Mutating a small binder against a Paenibacillus fibronectin type III domain

An arginine on a β-strand, in the company of two tyrosines and a valine, marks the site studied here on a fibronectin type III domain-containing protein from Paenibacillus. Loops make up most of the remaining surface. Every structure and every effect on binding below is computed, not measured.

Target sequence: MIAQAGAERTQSGDIYAPIWNAGNLTATDVNKTGMTLTWTAATDNIGVTGYNIYKAADGTYTEIASLGNVTTYKVTGLSKDTGYTFVIRAVDAAGNWSADGPGATVKTDHDNRDNNPGKEKRE

Starting binder sequence: SDVRREFVEEFERLGGRRFFAEQAARDPRLFRNFLVSIAERPKYPPEYRRLARRALRRLERLQ

Structure prediction before any mutation:
């Protein structure tokens, strides 16, 4: 009789984690200390609720962001002229994390932007 | 315990991300779901799917 409200919790019978068929991770606005990452949304039978971003180095993963259901993130605080590998994971409301995720390796810019002009004069 | 450890080691040898498998292996319910999610989805390489199915069968025998 009184179990009505307490018994009707979110269903969590879902057993399938989010998955990418053809996931992609791209970087734009790359500068000396950061970049903007954008990735393909994962799919899930009950819906994706969030994404984590990891930096990967020599088999070690460092979480740099824990996000909601968004597909872009501005990374800051990186070292110049340095290669970084990023990997994304997705999670659903039942707590299932994807077994893999899109990744990319991107190198930050040099100190000196004059050695790498963004635009050449066209004639 | 042995099932989880062996799965994580083999998953990494096959090119899987060890950290992701280790995170899943800490919770028995999530570990089973991790295995099912690989075993039943054709996009994963056959060797990953076979590994996951073997681990699932071993978990069932340990109940």
């Amino acid at each position: 009789m009184i179990a009505q409200a307490g018994a009707e919790r979110t269903q969590s019978g879902d057993i399938y984690a989010p998955i990418w068929n053809a996931g992609n991770l791209t970087a734009t606005d790359v500068n000396k200390t950061g970049m903007t990452l954008t990735w393909t949304a994962a799919t899930d039978n009950i819906g994706v609720t969030g994404y984590n971003i990891y930096k990967a180095a020599d088999g070690t993963y460092t979480e740099i962001a824990s996000l909601g259901n968004v597909t872009t993130y501005k990374v800051t605080g990186l070292s110049k002229d340095t290669g970084y590998t990023f990997v994304i994971r997705a999670v659903d409301a039942a707590g299932n994390w994807s077994a893999d995720g899109p990744g990319a390796t991107v190198k930050t810019d040099h100190d000196n932007r004059d050695n790498n002009p963004g635009k050449e004069k066209r004639e | 315990s042995d099932v989880r450890r062996e799965f994580v080691e083999e998953f990494e040898r096959l090119g899987g991300r060890r950290f992701f498998a280790e995170q899943a292996a800490r919770d028995p319910r999530l570990f089973r779901n991790f295995l099912v999610s690989i075993a039943e989805r054709p996009k994963y390489p056959p060797e990953y799917r076979r590994l996951a199915r073997r681990a699932l069968r071993r978990l069932e025998r340990l109940q």

The binder is a helical miniprotein of 63 residues. Its helix 2 and the preceding loop face the target's strands, while helix 3 and the following loop lie along the target's loops. Each step mutates the incumbent, the best binder so far, and is compared with it.

Step 1 makes F20M and I38V. Phe20, in helix 2, rests against the target's Tyr54, Val87, Arg89 and Asp100, with a backbone hydrogen bond to Arg89. Ile38, in helix 3, contacts the target's Ala99. The variant shows a predicted loss in affinity. Met20 keeps the bond but leaves Tyr54 and Val87, Val38 hardly reaches Ala99, and the binder's Arg17 lets go of the target's Tyr61. Thinner packing at either position may be responsible.

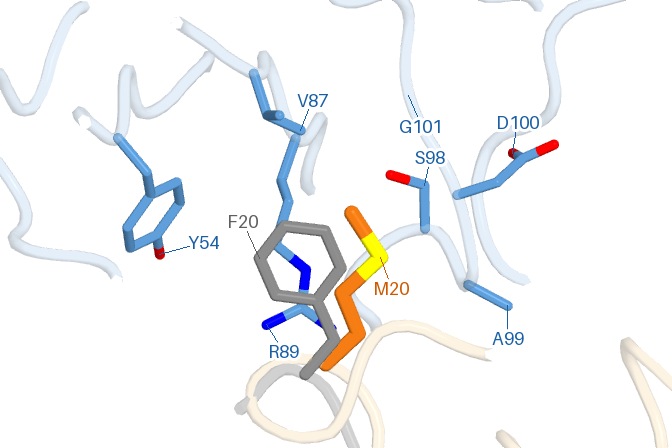
F20M near the target's Tyr54, Val87 and Arg89, with the old side chain gray, the new one orange and target residues blue. Dashes in these pictures mark polar contacts in a single prediction; the text counts only contacts that most of the models share.

Step 2 makes F19M and R41V. Phe19, in helix 2, lies against the target's Tyr54 and Tyr61. Arg41, in the loop after helix 3, contacts the target's Tyr16 and Ile19 and hydrogen-bonds to the backbone of Ala17. With both mutations in place, the target is predicted to be engaged far worse than by the incumbent. The new side chains keep the same packing partners, but valine cannot make the arginine's bond, and the binder's Ser37 loses its own bonds to the target's backbone. Weaker polar anchoring is a plausible cause.

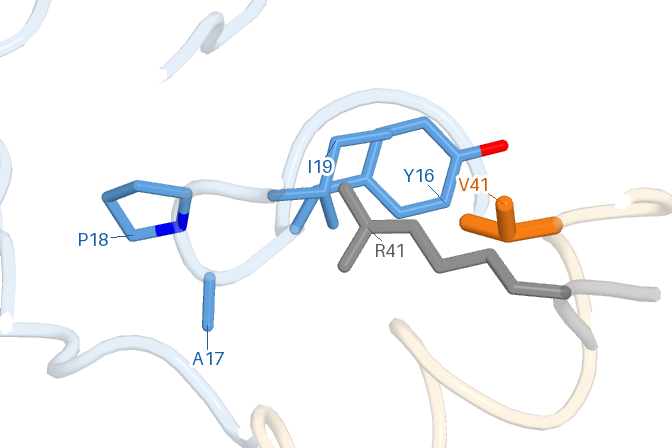
R41V beside the target's Tyr16, Ala17 and Ile19.

Step 3 makes S37L and E40L, both in helix 3. Ser37 hydrogen-bonds to the backbone of the target's Ile15 and Ala17, and Glu40 both leans on and hydrogen-bonds to the target's Tyr16. Modelled binding after this pair is greatly reduced. The variant has no reliable placement on the target, so its contacts cannot be read. Leucine side chains form no hydrogen bonds, which may leave this loop without partners.

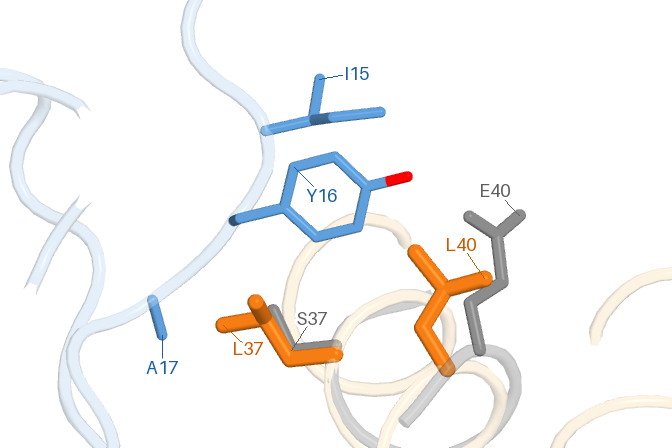
S37L and E40L, laid onto the earlier design's pose, by the target's Ile15, Tyr16 and Ala17.

Step 4 makes F19M and F34R. Phe19 contacts the target's Tyr54 and Tyr61, and Phe34, in helix 3, covers the target's Ala99. The predicted result is a large loss relative to the incumbent. Again the binding mode is uncertain. A charge is probably a poor match for alanine's methyl group, although F19M may share the blame.

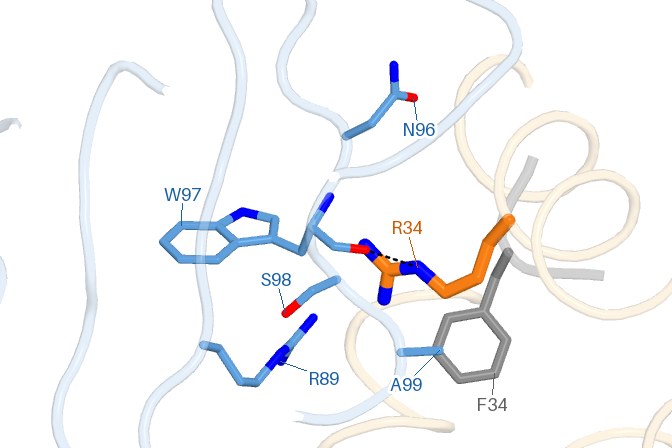
F34R near the target's Arg89, Trp97 and Ala99.

Step 5 makes R17I alone. Arg17, in the loop before helix 2, hydrogen-bonds to the target's Tyr61 and contacts both that ring and Val87. The variant shows a predicted gain in affinity and becomes the incumbent. Ile17 touches only Tyr61, and the binder's Ser37 loses its bond to the target's Ile15, so the contacts do not explain the gain. Perhaps a compact hydrophobic group is cheaper to hold against the ring than a flexible, charged one.

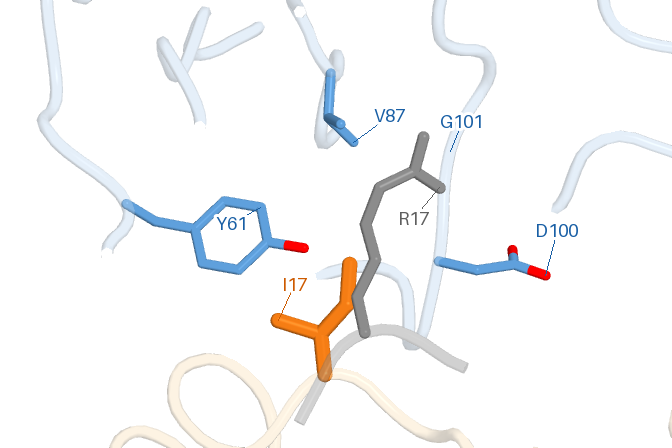
R17I beside the target's Tyr61 and Val87.

Step 6 makes S37L and E60G. Ser37 now hydrogen-bonds only to the backbone of the target's Ala17, and Glu60, in helix 4, forms a salt bridge with the target's Arg9. This variant is expected to engage the target far worse than the incumbent does. Leu37 merely presses against Ala17, and Gly60 makes no lasting contact. Both polar links are gone, and glycine may also loosen its helix.

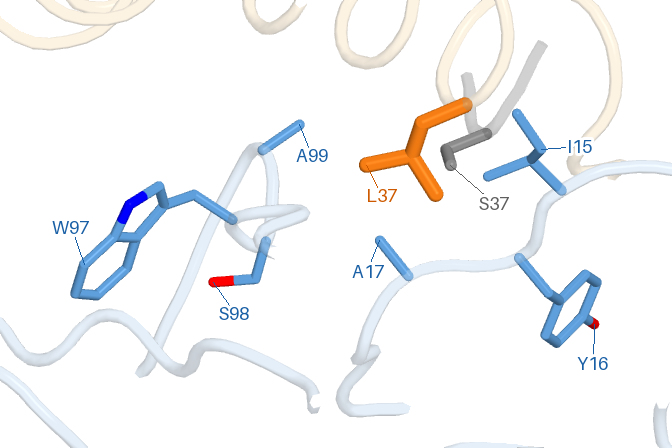
S37L near the target's Ile15, Tyr16 and Ala17.

Step 7 makes F20M and R29Y. Phe20 spans the target's Tyr54, Val87, Arg89 and Asp100, while Arg29, in helix 3, hydrogen-bonds to the backbone of the target's Ala94. Predicted binding is reduced. The binder shifts: Met20 lies against the target's Arg89, Trp97 and Ala99, Tyr29 finds no stable partner, and Ile17 moves from the target's Tyr61 to Ala99. Losing two points of attachment may let it slide.

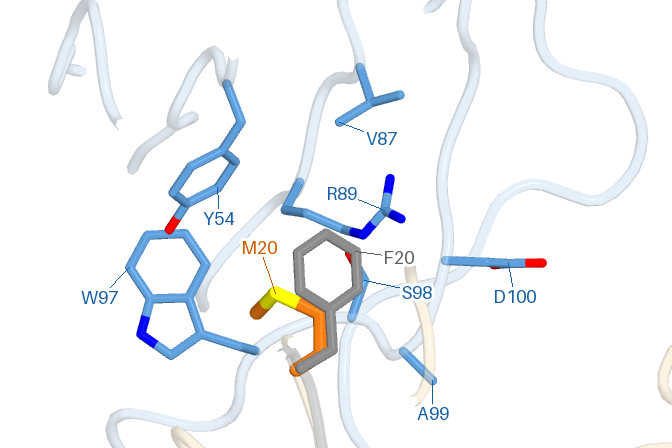
F20M among the target's Tyr54, Arg89, Trp97 and Ala99.

Step 8 makes R29M alone, at the arginine that bonds to the backbone of the target's Ala94. The computed result is a loss relative to the incumbent. Met29 has no persistent contact with the target, and nothing else changes. Methionine is long but cannot donate a hydrogen bond, so arginine's polar tip is probably what counts.

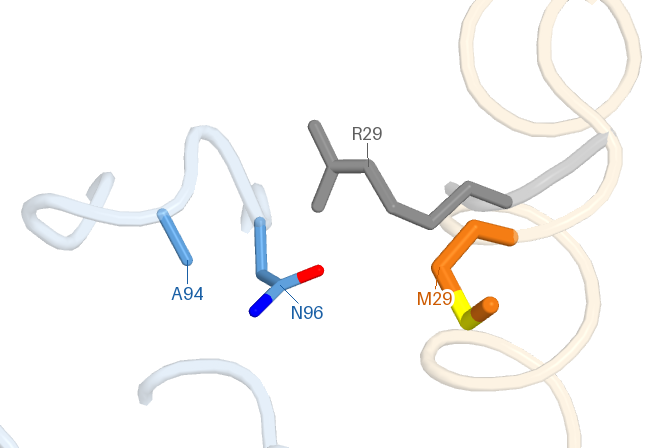
R29M near the target's Ala94 and Asn96.

Step 9 makes F20I and L30Q. Phe20 sits on the target's Tyr54, Val87, Arg89 and Asp100, and Leu30, in helix 3, touches the target's Asn96. The variant shows a large predicted loss in affinity. Ile20 contacts the target's Arg89, Trp97 and Ala99 without the backbone bond, Gln30 touches Gly95, and Ile17 again leaves the target's Tyr61. The resemblance to step 7 suggests that a ring at position 20 helps keep the binder in place.

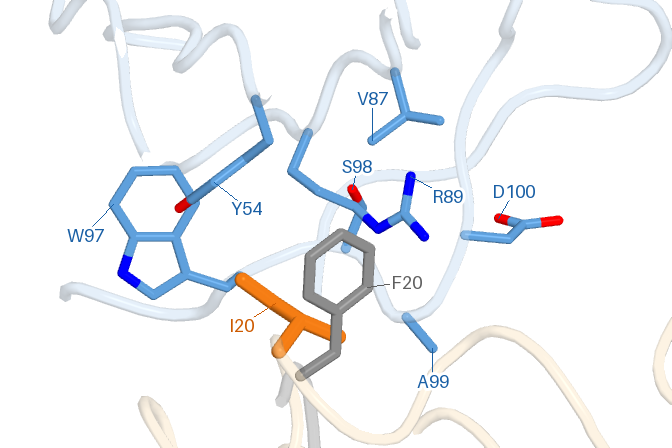
F20I among the target's Tyr54, Arg89, Trp97 and Ala99.

Step 10 makes F19L and F20Y. Phe19 contacts the target's Tyr54 and Tyr61, and Phe20 contacts Tyr54, Val87, Arg89 and Asp100. With this pair, the target is predicted to be engaged better, and the variant becomes the incumbent, retaining R17I. Leu19 keeps only Tyr54. Tyr20 lies against the target's Tyr54, Arg89 and Ala99 and preserves the backbone bond to Arg89, while Ser37 regains its bond to the target's Ile15. A more polar ring may suit this partly charged patch, but neither mutation can be credited separately.

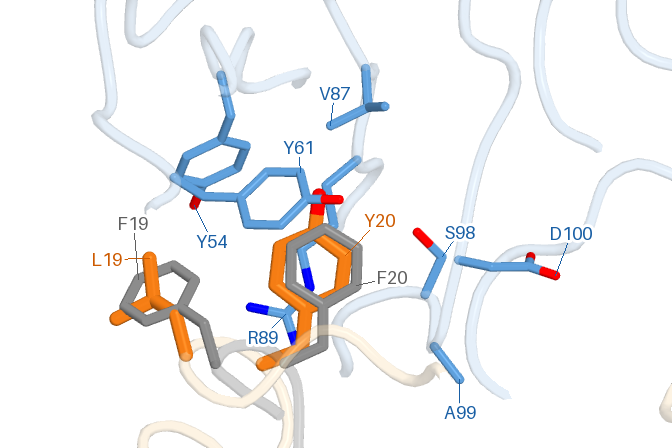
F20Y and F19L by the target's Tyr54, Tyr61, Arg89 and Ala99.

Step 11 makes Y20S and S37E. Tyr20 contacts the target's Tyr54, Arg89 and Ala99, and Ser37 bonds to the backbone of the target's Ile15 and Ala17. Computed binding falls sharply. Ser20 touches Tyr54 and hydrogen-bonds to Arg89, and Glu37 keeps only the bond to Ala17. The binder's Gln23 and Glu40 lose their bonds to the target's Arg89 and Tyr16. Serine is probably too small to replace the ring, and glutamate may be too long for position 37.

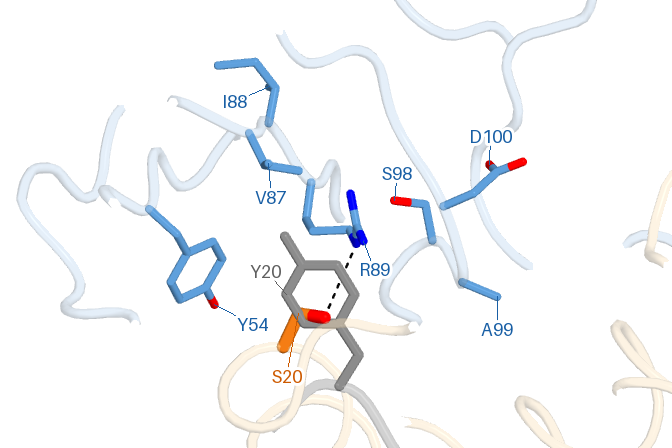
Y20S near the target's Tyr54, Arg89 and Ala99.

Step 12 makes Y20L and R41S. Tyr20 rests on the target's Tyr54, Arg89 and Ala99, while Arg41 lies along the target's Tyr16 and Ile19 and bonds to the backbone of Ala17. The prediction is a large loss relative to the incumbent. No trustworthy arrangement of the complex emerges, possibly because the binder's hold on strands and loop is disturbed at once.

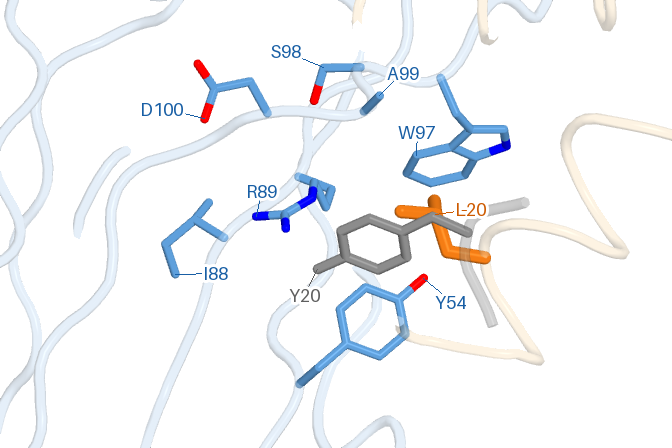
Y20L near the target's Tyr54, Arg89 and Ala99.

Step 13 makes I17W and N33S. Ile17 touches the target's Tyr61. Asn33, in helix 3, contacts the target's Ile15 and Asn96 and hydrogen-bonds to Asn96 and the backbone of Asp14. The variant shows a steep predicted loss in affinity. Trp17 spreads over the target's Tyr54, Tyr61, Val87 and Arg89, but Ser33 misses Asp14, and Tyr20 and Ser37 lose their bonds to the target's Arg89 and Ile15. Tryptophan may crowd the site, or serine may be too short to bridge the two loops.

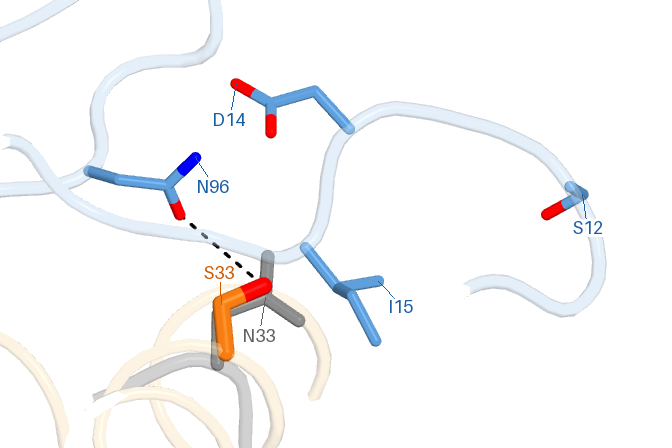
N33S near the target's Asp14, Ile15 and Asn96.

Step 14 makes F34Y alone, at the ring covering the target's Ala99. With it in place, the target is predicted to be engaged far worse. Tyr34 still contacts Ala99, but the binder's Tyr20 no longer does. That is a small change for so large an effect. The added hydroxyl may lack room or a partner, consistent with the poor showing of the variant carrying arginine here.

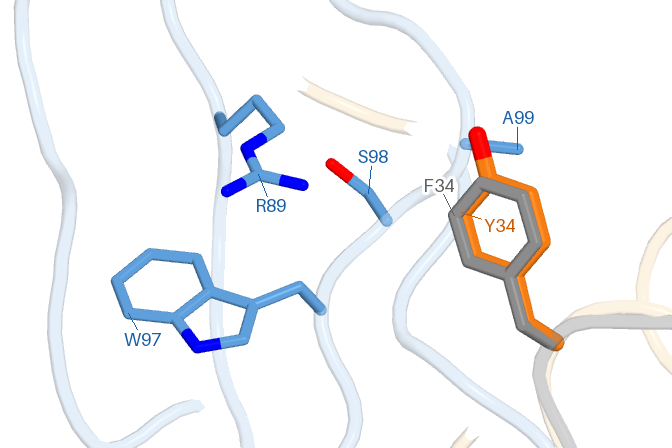
F34Y near the target's Arg89, Trp97 and Ala99.

Step 15 makes Y20D alone, at the residue contacting the target's Tyr54, Arg89 and Ala99. Modelled binding is reduced. Asp20 forms a salt bridge with Arg89 but gives up Tyr54, Ala99 and the backbone bond, and the binder's Gln23 loses its bond to Arg89. Charge pairing apparently cannot repay the loss of a broad aromatic face.

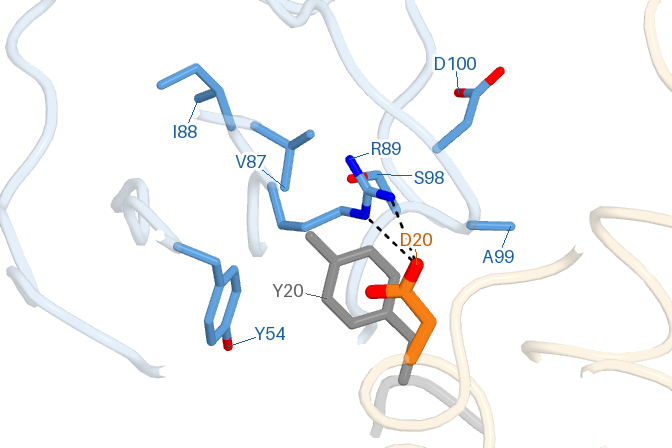
Y20D near the target's Tyr54, Arg89 and Asp100.

Step 16 makes R29F and E40Q. Arg29 bonds to the backbone of the target's Ala94, and Glu40 to the target's Tyr16. The predicted result is a loss relative to the incumbent. Gln40 keeps its hydrogen bond, whereas Phe29 settles on nothing. Given step 8, the missing arginine is the likelier cause.

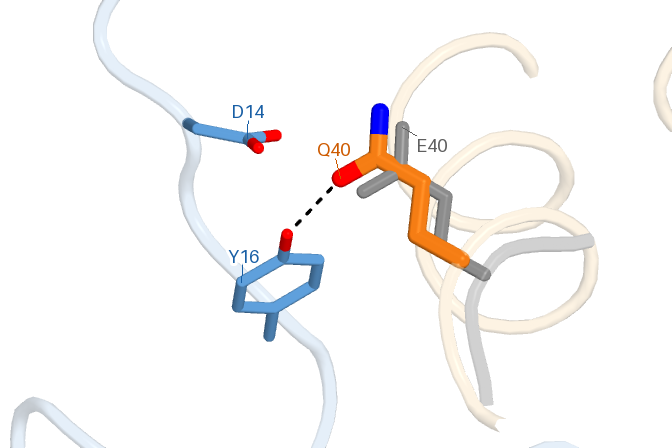
E40Q beside the target's Asp14 and Tyr16.

Step 17 makes L30Q alone. Leu30 only grazes the target's Ala94, Gly95 and Asn96. The variant shows essentially no predicted change in affinity, and the incumbent stays. Gln30 just brushes Gly95, while Tyr20 loses its backbone bond to the target's Arg89 and Asn33 its packing against the target's Asn96, at no evident cost. Position 30 seems peripheral, which points to F20I in step 9, although the background differs.

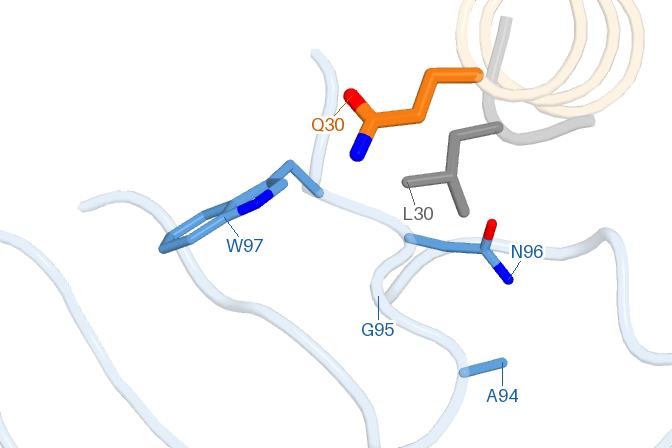
L30Q near the target's Ala94, Gly95 and Asn96.

The best design is the one from step 10, carrying R17I, F19L and F20Y. It is predicted to bind far better than the start, with a confidently modelled interface.

Final binder sequence: SDVRREFVEEFERLGGIRLYAEQAARDPRLFRNFLVSIAERPKYPPEYRRLARRALRRLERLQ

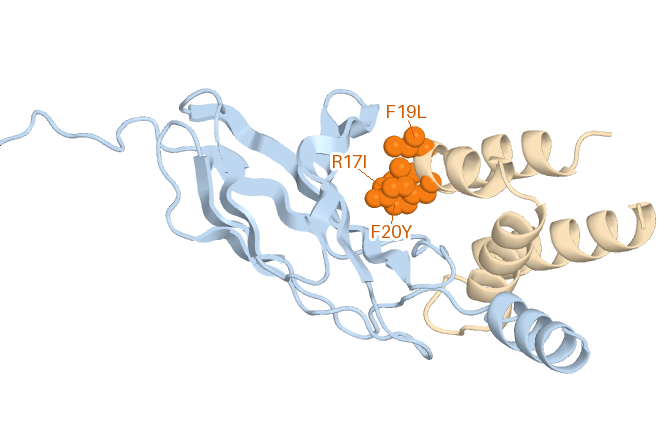
The whole final complex, with the target pale blue, the binder pale orange and side chains that differ from the start as orange spheres.

On the target's strands, the predictions favor an aromatic ring at binder position 20, against Tyr54 and Arg89, supported by isoleucine at 17 and, alongside Tyr20, leucine at 19. Over the target's Ala99 they favor phenylalanine at 34, where even an added hydroxyl is costly. Along the target's loops they favor hydrogen bonds to the backbone: the binder's Arg29 to Ala94, Asn33 to Asp14, Ser37 to Ile15 and Ala17, and Arg41 to Ala17. Of these four positions, only 29 is tested alone. The changes to avoid are nonaromatic residues at 20, polar groups at 34, hydrophobic replacements at 29 and, less certainly, larger side chains at 37 or shorter ones at 33 and 41.